Biochemist: The target is (2E)-enoyl-[ACP] glycyltransferase from Actinomycetes, or possibly one domain of it: MPAPEEEHALRFGEDAELLDRVLRPYREHCKYLKSAVVTASTDPDTAPLTARCEFEIPESCYIDDTGHFNAVEFNICYNQMFYYVAAKAVLEKAAEPYAQWTMDDYWRRQLPNILITDFRSSFRRAMHGKRFYGEISFTRIHQRGSLLINDTRCRYWDDGTGDCRGEVKVVITDAPAVG

The starting design is a 73-residue minibinder: SDLAEEYGIDMQVEEEEDDDGYVEVDQRLSRDGIKSSMVFDVNEEDREAEAEGVIRLALQYFVQIIKAAERAQ

Backbone model:
């Protein structure tokens, strides 16, 4: 019998160069994600990828500033977290099938092929302020033909009582064939 | 013009008050057997503007899905 299975988690430090490249399509005042620490795990009882993130939103994106983190901003922050974590997983070969991609494969697909297909958010307590934290967890990653399906959960919170959460399915189309 | 009409998208929108000053905006979208569900909590105080924003987001996401499906053809 082999020894009891150890937790196989790798924590990757912040990668400012990668973040800058991931966020390049965004206008400067819409670059909300400021830092992310990605953890990858091969433990079958643990999410393959998670990230702890920091955000700043200096001005509201769709309406006059209400002081509240709103549903549209929730979506923008989610996309930025997802992009960074997926890019980091490719760069570090951190989780299958992302480990089989090249970075060129990732850059070609970030904008046209990463699609949110299902989304649910819940604001448990209003978020205040322009600085807050987030977390994304890729709870399941599986590929069906050329479709790479990512089931994810996310959470945002602030230094006060702010708390909101989401469950999001992301399908990446034209995903490279897996061996 | 209306994005849903342009792409032939059947869109159902239901709004239901949640607790703590939020409204749940439930959007079910479909076309030719392709379906998605988008559920957003929006702040009641800004309901009209936020709901309009998330409805537009859901449509944009779905249009991307339709375009991807057409490219696979």
């Amino acid at each position: 019998m082999p020894a009891p299975e150890e937790e196989h988690a790798l924590r990757f430090g912040e990668d400012a160069e990668l973040l800058d490249r991931v966020l390049r399509p965004y206008r400067e005042h819409c670059k909300y994600l400021k830092s992310a620490v990605v953890t990858a795990s091969t433990d079958p009882d643990t999410a393959p990828l998670t990230a702890r993130c920091e955000f700043e939103i200096p001005e509201s994106c769709y309406i006059d500033d209400t002081g509240h983190f709103n549903a549209v901003e929730f979506n923008i922050c989610y996309n930025q977290m997802f992009y960074y974590v997926a890019a980091k997983a490719v760069l570090e070969k951190a989780a299958e099938p992302y480990a089989q991609w090249t970075m060129d494969d990732y850059w070609r697909r970030q904008l046209p092929n990463i699609l949110i297909t299902d989304f649910r958010s819940s604001f448990r307590r209003a978020m205040h302020g322009k600085r807050f934290y987030g977390e994304i967890s890729f709870t399941r990653i599986h590929q069906r033909g050329s479709l790479l399906i990512n089931d994810t959960r996310c959470r945002y919170w602030d230094d006060g009582t702010g708390d909101c959460r989401g469950e999001v399915k992301v399908v990446i189309t034209d995903a490279p064939a897996v061996g | 013009s209306d994005l849903a009409e342009e792409y032939g998208i059947d869109m159902q929108v239901e709004e239901e008050e949640d607790d703590d000053g939020y409204v749940e905006v439930d959007q079910r979208l479909s076309r030719d057997g392709i379906k998605s569900s988008m559920v957003f909590d929006v702040n009641e105080e800004d309901r009209e503007a936020e709901a309009e924003g998330v409805i537009r987001l859901a449509l944009q996401y779905f249009v991307q899905i339709i375009k991807a499906a057409e490219r696979a053809q």

How does it sit on the target?

Structural biologist: The structures are computed, and each change in binding reflects a model's assessment of the interface, not a measurement. The binder's third strand pairs with a target strand, its Ser37, Val39 and Asp41 forming backbone hydrogen bonds along target Phe119 to Ser121. Binder Glu24 makes a salt bridge with target Arg120. The binder's second helix lies against the target helix bearing Ala71 and Asn75, then reaches target Leu115 and Pro112.

Biochemist: What happens with the first candidate, M38S+R71E?

Structural biologist: Met38 rests on target residues Ile116 through Phe119, and Arg71 hydrogen-bonds to the backbone of target Pro112. Predicted affinity falls, so the starting design stays. Ser38 reaches only Phe119, and Glu71 has no steady partner. Losing either the hydrophobic cover or the hydrogen bond could be responsible.

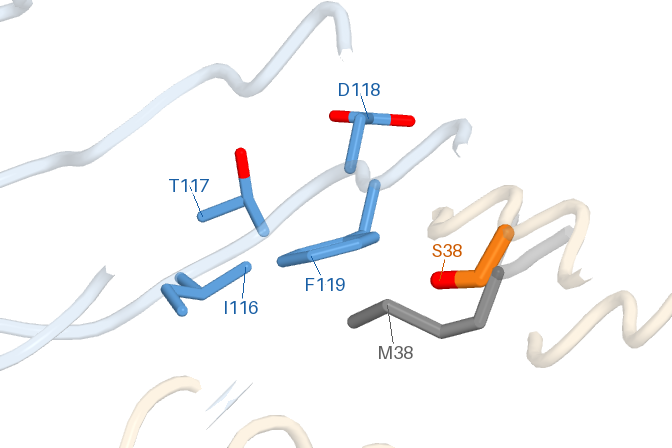
M38S beside target Ile116 through Phe119, with the old side chain gray, the new one orange and target residues blue. These views use one predicted model apiece and draw its polar contacts as dashes; the text goes by what most predictions agree on, which may be fewer bonds.

Biochemist: And S37V+R71I?

Structural biologist: Ser37 pairs backbone to backbone with target Phe119, while Arg71 bonds to target Pro112. This candidate comes out far behind the start in the prediction. Val37 keeps the pairing and extends it to target Thr117, but Ile71 makes no lasting contact. Losing the arginine may matter again, though the contacts don't explain so large a drop.

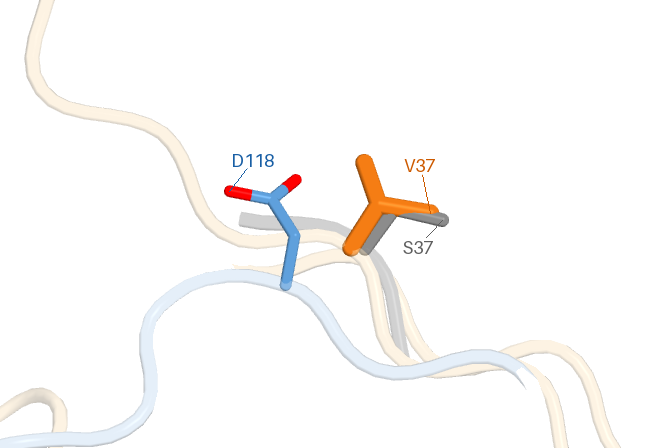
S37V next to target Asp118.

Biochemist: What about D41A+G53A?

Structural biologist: Asp41 lies against target Ser122 and Phe123 and bonds to the latter's backbone; Gly53 just grazes target Val72. Predicted affinity rises sharply, making this the best design so far. Ala41 gives up that bond but keeps the packing and its own backbone bond to target Ser121, while Ala53 meets target Tyr62. Alanine may avoid the cost of partly burying a charge at 41, and may steady the helix and fill a small gap at 53. Their shares can't be separated.

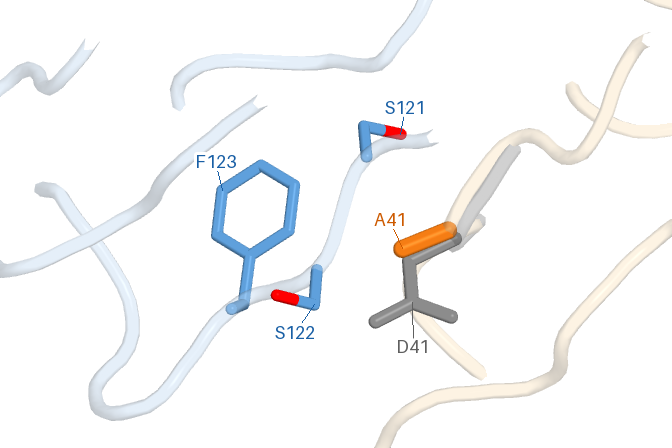
D41A with target Ser121, Ser122 and Phe123.

Biochemist: With both alanines carried forward, what does V39E+A41L do?

Structural biologist: Val39 pairs with target Phe119 and Ser121 and leans on Arg120; Ala41 sits against target Ser122 and Phe123. There is a large fall in predicted affinity. Both new residues keep those contacts, and Glu39 even adds a salt bridge to Arg120. However, binder Tyr22 loses target Ala126, and binder Phe40 loses target Asn75. Perhaps the added bulk or charge shifts how the sheet sits.

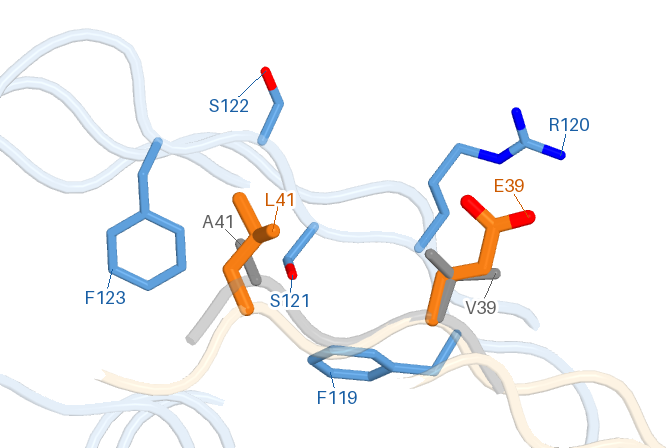
V39E+A41L along target Phe119 through Phe123.

Biochemist: How does Y22L+A53E fare?

Structural biologist: Tyr22 touches target Phe123 and Ala126, and Ala53 touches target Tyr62. The prediction puts this far behind the best design so far. The binder can't be placed reliably, so there are no new contacts to read. Removing an aromatic ring or pushing a charge into a snug site could each be costly.

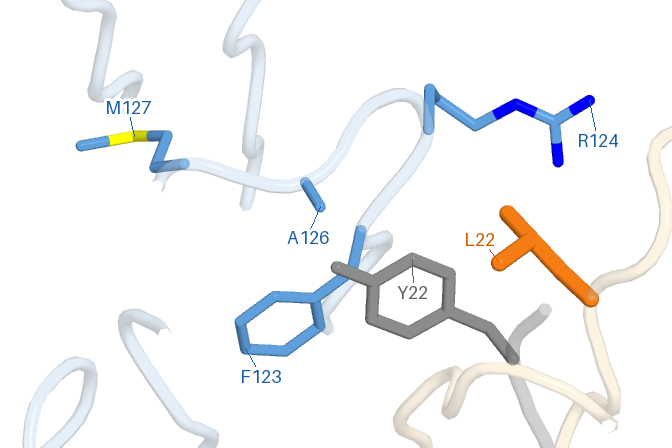
Y22L near target Phe123, Arg124, Ala126 and Met127.

Biochemist: What comes of E45S+Q64I?

Structural biologist: Glu45 only brushes target His68, as Gln64 does target Leu115. Predicted affinity falls steeply, and the binder's position becomes uncertain. Such light original contacts offer no explanation.

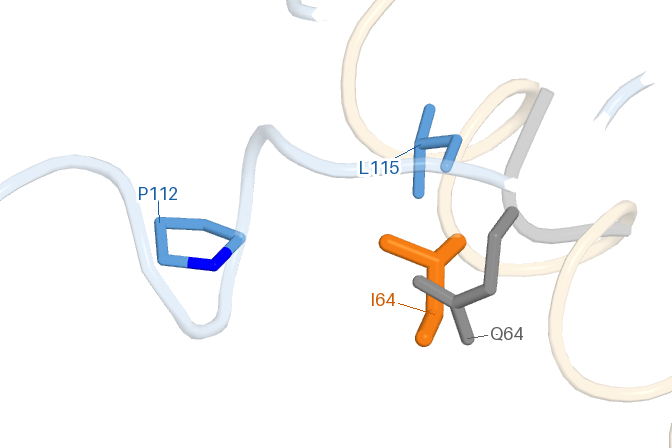
Q64I with target Pro112 and Leu115.

Biochemist: And V39W+A41F?

Structural biologist: Val39's side chain meets target Arg120, and Ala41's meets target Ser122 and Phe123. The pair comes out far behind in the prediction. Trp39 preserves the strand pairing, but Phe41 loses the backbone bond to target Ser121, lying instead against that residue and Arg124. Binder Tyr22 also trades target Phe123 and Ala126 for Arg124. The rings are probably too bulky for this end of the paired strands.

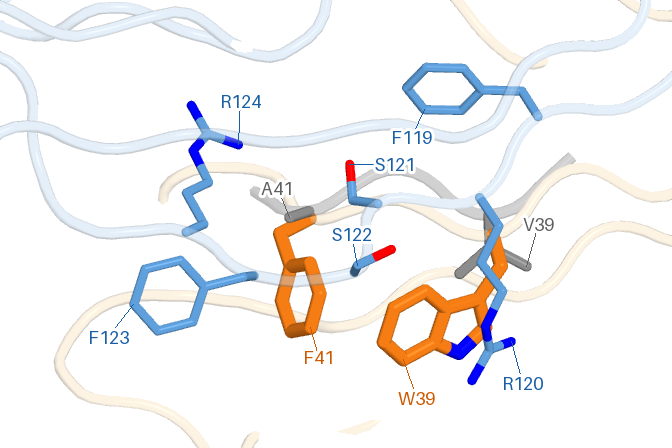
V39W+A41F alongside target Phe119 through Arg124.

Biochemist: What does Y22L+A53Y give?

Structural biologist: Tyr22 covers target Phe123 and Ala126, with Ala53 against target Tyr62. Predicted affinity falls a long way. Leu22 retains only Phe123, and Tyr53 contacts target Val72 instead of Tyr62. Binder Arg71 gains a salt bridge to target Asp174, while binder Phe40 leaves target Asn75. Tyrosine may be too large at 53, but both candidates with Leu22 suffer, so the missing ring is also a suspect.

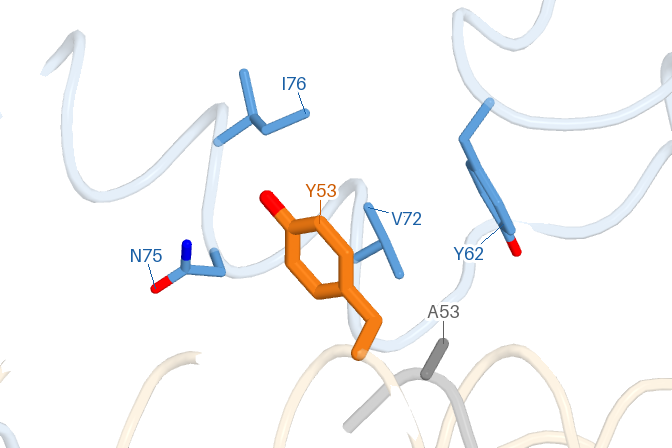
A53Y among target Tyr62, Val72, Asn75 and Ile76.

Biochemist: How about D19I+S36Y?

Structural biologist: Asp19 has no consistent target contact, while Ser36 hydrogen-bonds to the backbone of target Thr117. This lands far behind in the prediction, with no dependable arrangement of the complex. Tyrosine's hydroxyl sits much farther out than serine's, so it probably can't make the same close bond.

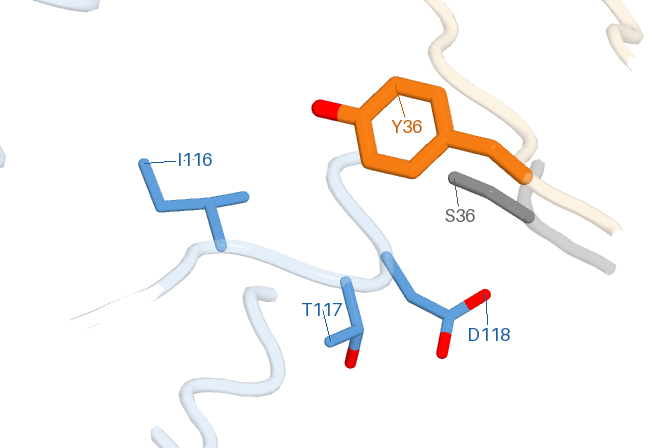
S36Y beside target Ile116, Thr117 and Asp118.

Biochemist: What happens with V39Y+E50Q?

Structural biologist: Val39 lies in the paired strand against target Arg120. Glu50 contacts target Asn70 and bonds to the backbone of target Ala71. Predicted affinity falls heavily, and the model can't settle on a placement. Tyrosine may crowd the strand, or neutral glutamine may accept that hydrogen bond less well than a carboxylate.

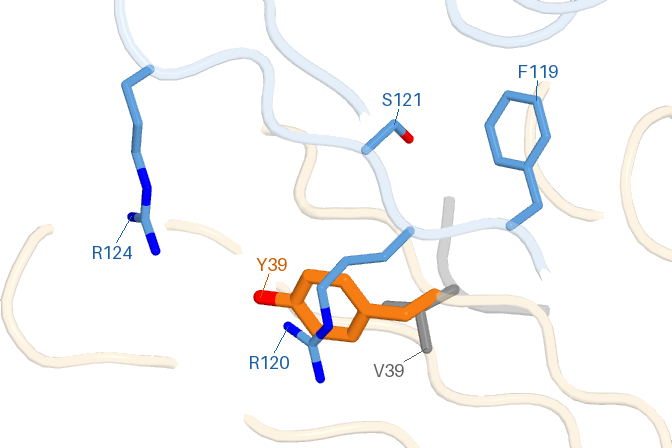
V39Y with target Phe119, Arg120, Ser121 and Arg124.

Biochemist: And A41R+E50N?

Structural biologist: Ala41 fits against target Ser122 and Phe123, and Glu50 reaches target Asn70 and Ala71. In the prediction, this trails the best design so far by a wide margin. No trustworthy complex emerges, but arginine could be too big for its site and asparagine too short to reach Ala71.

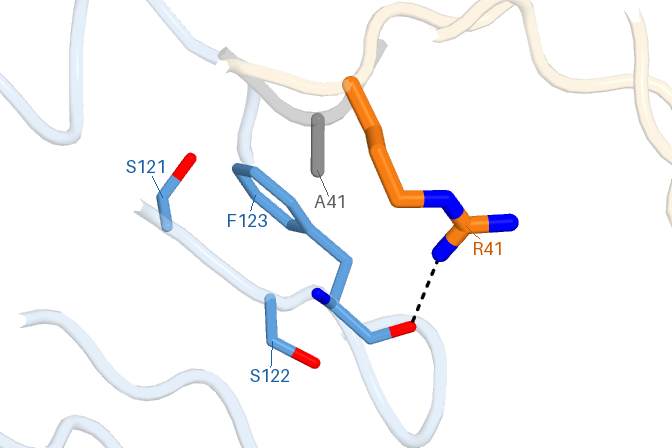
A41R next to target Ser121, Ser122 and Phe123.

Biochemist: What about M38F+D46H?

Structural biologist: Met38 spans target Ile116 through Phe119. Asp46, in a binder loop, touches target Thr66 and hydrogen-bonds to target His68. Predicted affinity rises, and this becomes the best design so far. Phe38 lies on target Ile116, Thr117 and Phe119; His46 loses the His68 bond but touches target Ile63 as well as Thr66. A rigid ring may suit the hydrophobic patch at 38, though the loop's new packing could equally contribute.

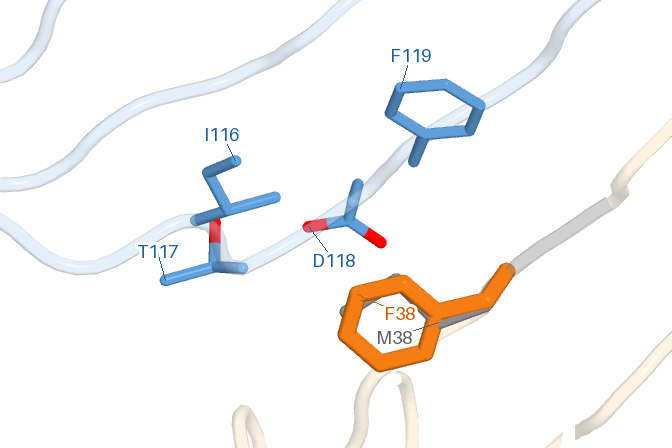
M38F against target Ile116 through Phe119.

Biochemist: Building on that, how does V39I+Y61E do?

Structural biologist: Val39 leans on target Arg120. Tyr61 hydrogen-bonds to target Asn75 and Asn79 and rests on target Ile116. The candidate comes out behind in the prediction. Ile39 keeps valine's contacts, whereas Glu61 abandons the asparagines for target Leu115 and the Ile116 backbone. Binder Phe40 and Leu57 also lose Asn75, which points to the tyrosine's removal as the likelier cause.

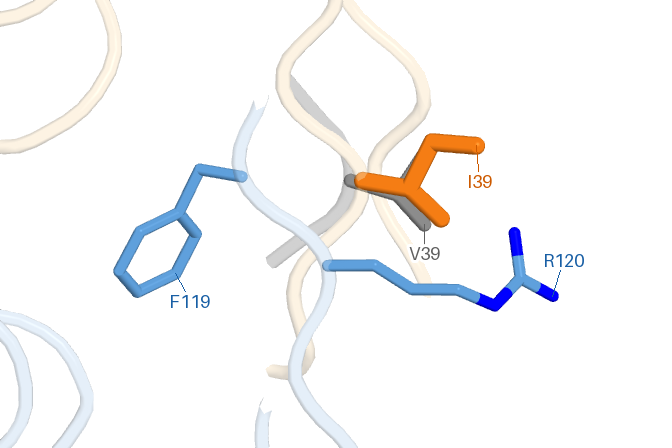
V39I beside target Phe119 and Arg120.

Biochemist: And S37M+Y61W?

Structural biologist: Ser37's backbone bonds to target Asp118 and Phe119, while Tyr61 bridges target Asn75, Asn79 and Ile116. Predicted affinity falls. Met37 preserves the backbone bonds, and Trp61 lies against Asn75 and Ile116 without hydrogen-bonding to either asparagine. That suggests an aromatic ring alone can't replace tyrosine with its hydroxyl.

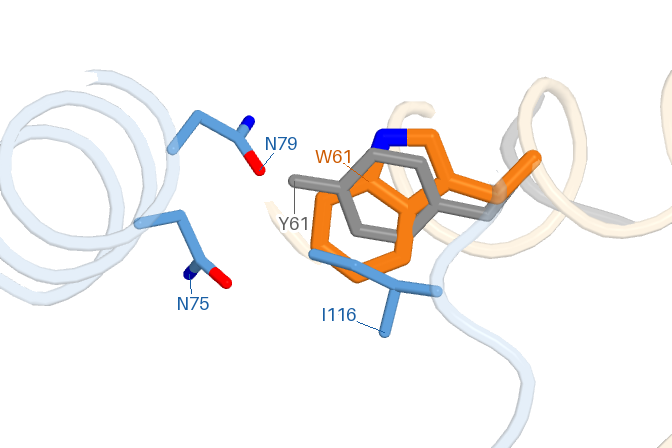
Y61W with target Asn75, Asn79 and Ile116.

Biochemist: What does F38I+F40Y do?

Structural biologist: Both phenylalanines touch target Phe119, with Phe38 also on target Ile116 and Thr117, and Phe40 on target Asn75. The prediction leaves this far behind, without a credible docking position. Isoleucine may underfill the site at 38, or the added hydroxyl at 40 may be buried without a partner.

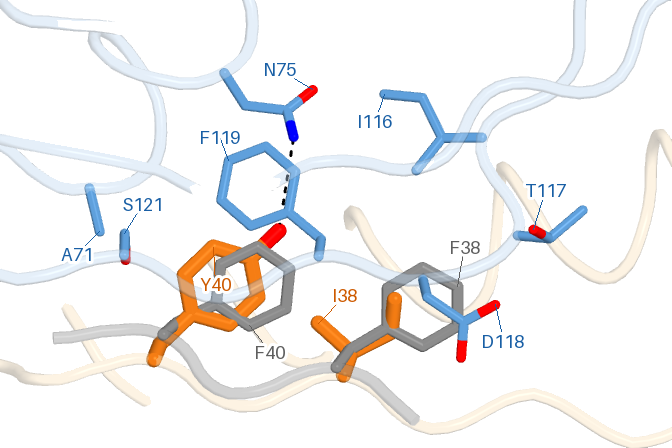
F38I+F40Y amid target Ala71, Asn75, Ile116 through Phe119, and Ser121.

Biochemist: How does S37R+V39I fare?

Structural biologist: Ser37 bonds through its backbone to target Asp118 and Phe119; Val39 pairs with target Phe119 and Ser121 and touches Arg120. This comes out ahead in the prediction and is now the best design so far. Those contacts all persist, while binder Ala68 gains target Leu115 and binder Asn43 loses target His68, so the contacts don't clearly explain the gain. Arginine might complement the nearby Asp118, though no salt bridge appears, or isoleucine might cover Arg120 more fully.

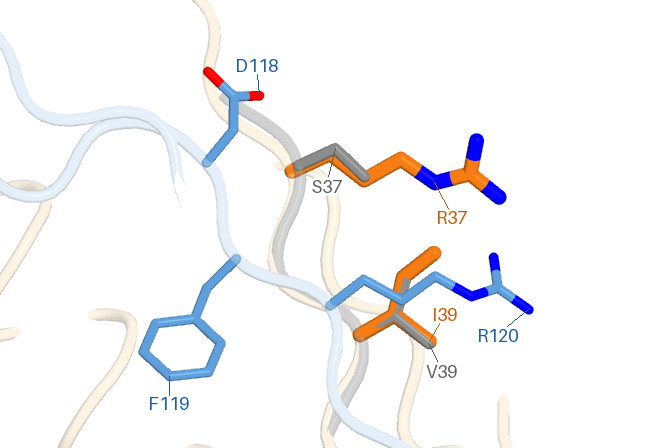
S37R+V39I along target Asp118, Phe119 and Arg120.

Biochemist: From there, what about A49E+A53H?

Structural biologist: Ala49 scarcely reaches target Ile63, and Ala53 sits on target Tyr62. Predicted affinity falls, so neither substitution is kept. Glu49 now rests on Ile63 and His53 retains Tyr62, but binder Val54, Tyr61 and Ala68 lose their packing against target Ala71, Asn75 and Leu115, respectively. The larger side chains may be wedging the helix away.

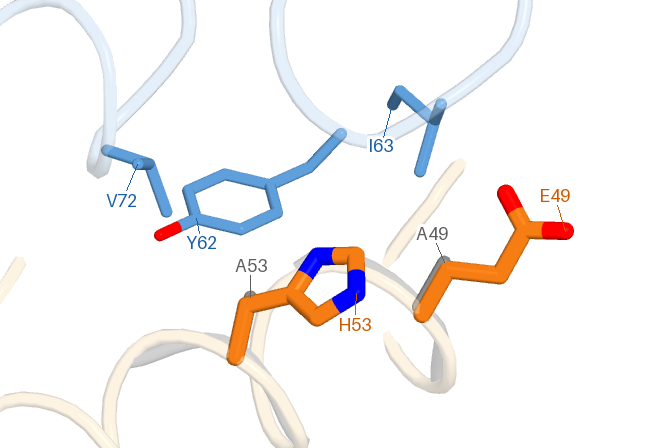
A49E+A53H near target Tyr62, Ile63 and Val72.

Biochemist: Which design is best overall?

Structural biologist: The one carrying S37R+M38F+V39I+D41A+D46H+G53A, which has a confidently modelled interface and comes out far ahead of the start in the prediction: SDLAEEYGIDMQVEEEEDDDGYVEVDQRLSRDGIKSRFIFAVNEEHREAEAEAVIRLALQYFVQIIKAAERAQ

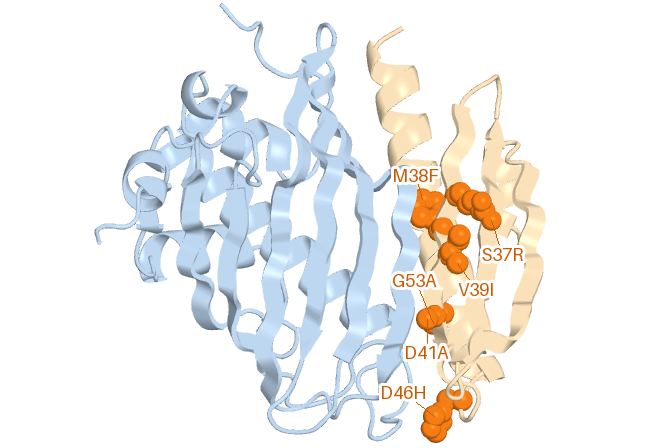
The whole final complex, with the target pale blue, the binder pale orange and side chains that differ from the start as orange spheres.

Biochemist: So what does this target want from a binder?

Structural biologist: Substitutions come in pairs here, so preferences at single positions are inferences. The predictions favor a strand, binder residues 36 to 41, running along target Thr117 to Phe123. It does best with a small hydrogen-bonding serine at 36, phenylalanines at 38 and 40, isoleucine or valine at 39 and alanine at 41. Position 37 bonds through its backbone and accommodates arginine. Nearby, the binder's Tyr22 and His46 supply ring packing.

On the binder's helix, the predictions favor Glu50 and Arg71 for bonds to the target backbone, a small Ala53 against target Tyr62, and Tyr61 for target Asn75 and Asn79. They disfavor bulk or charge at 41 and 53, aromatics or glutamate at 39, and smaller side chains at 38. A new salt bridge or local contact is not expected to help if the rest of the strand or helix loses its fit.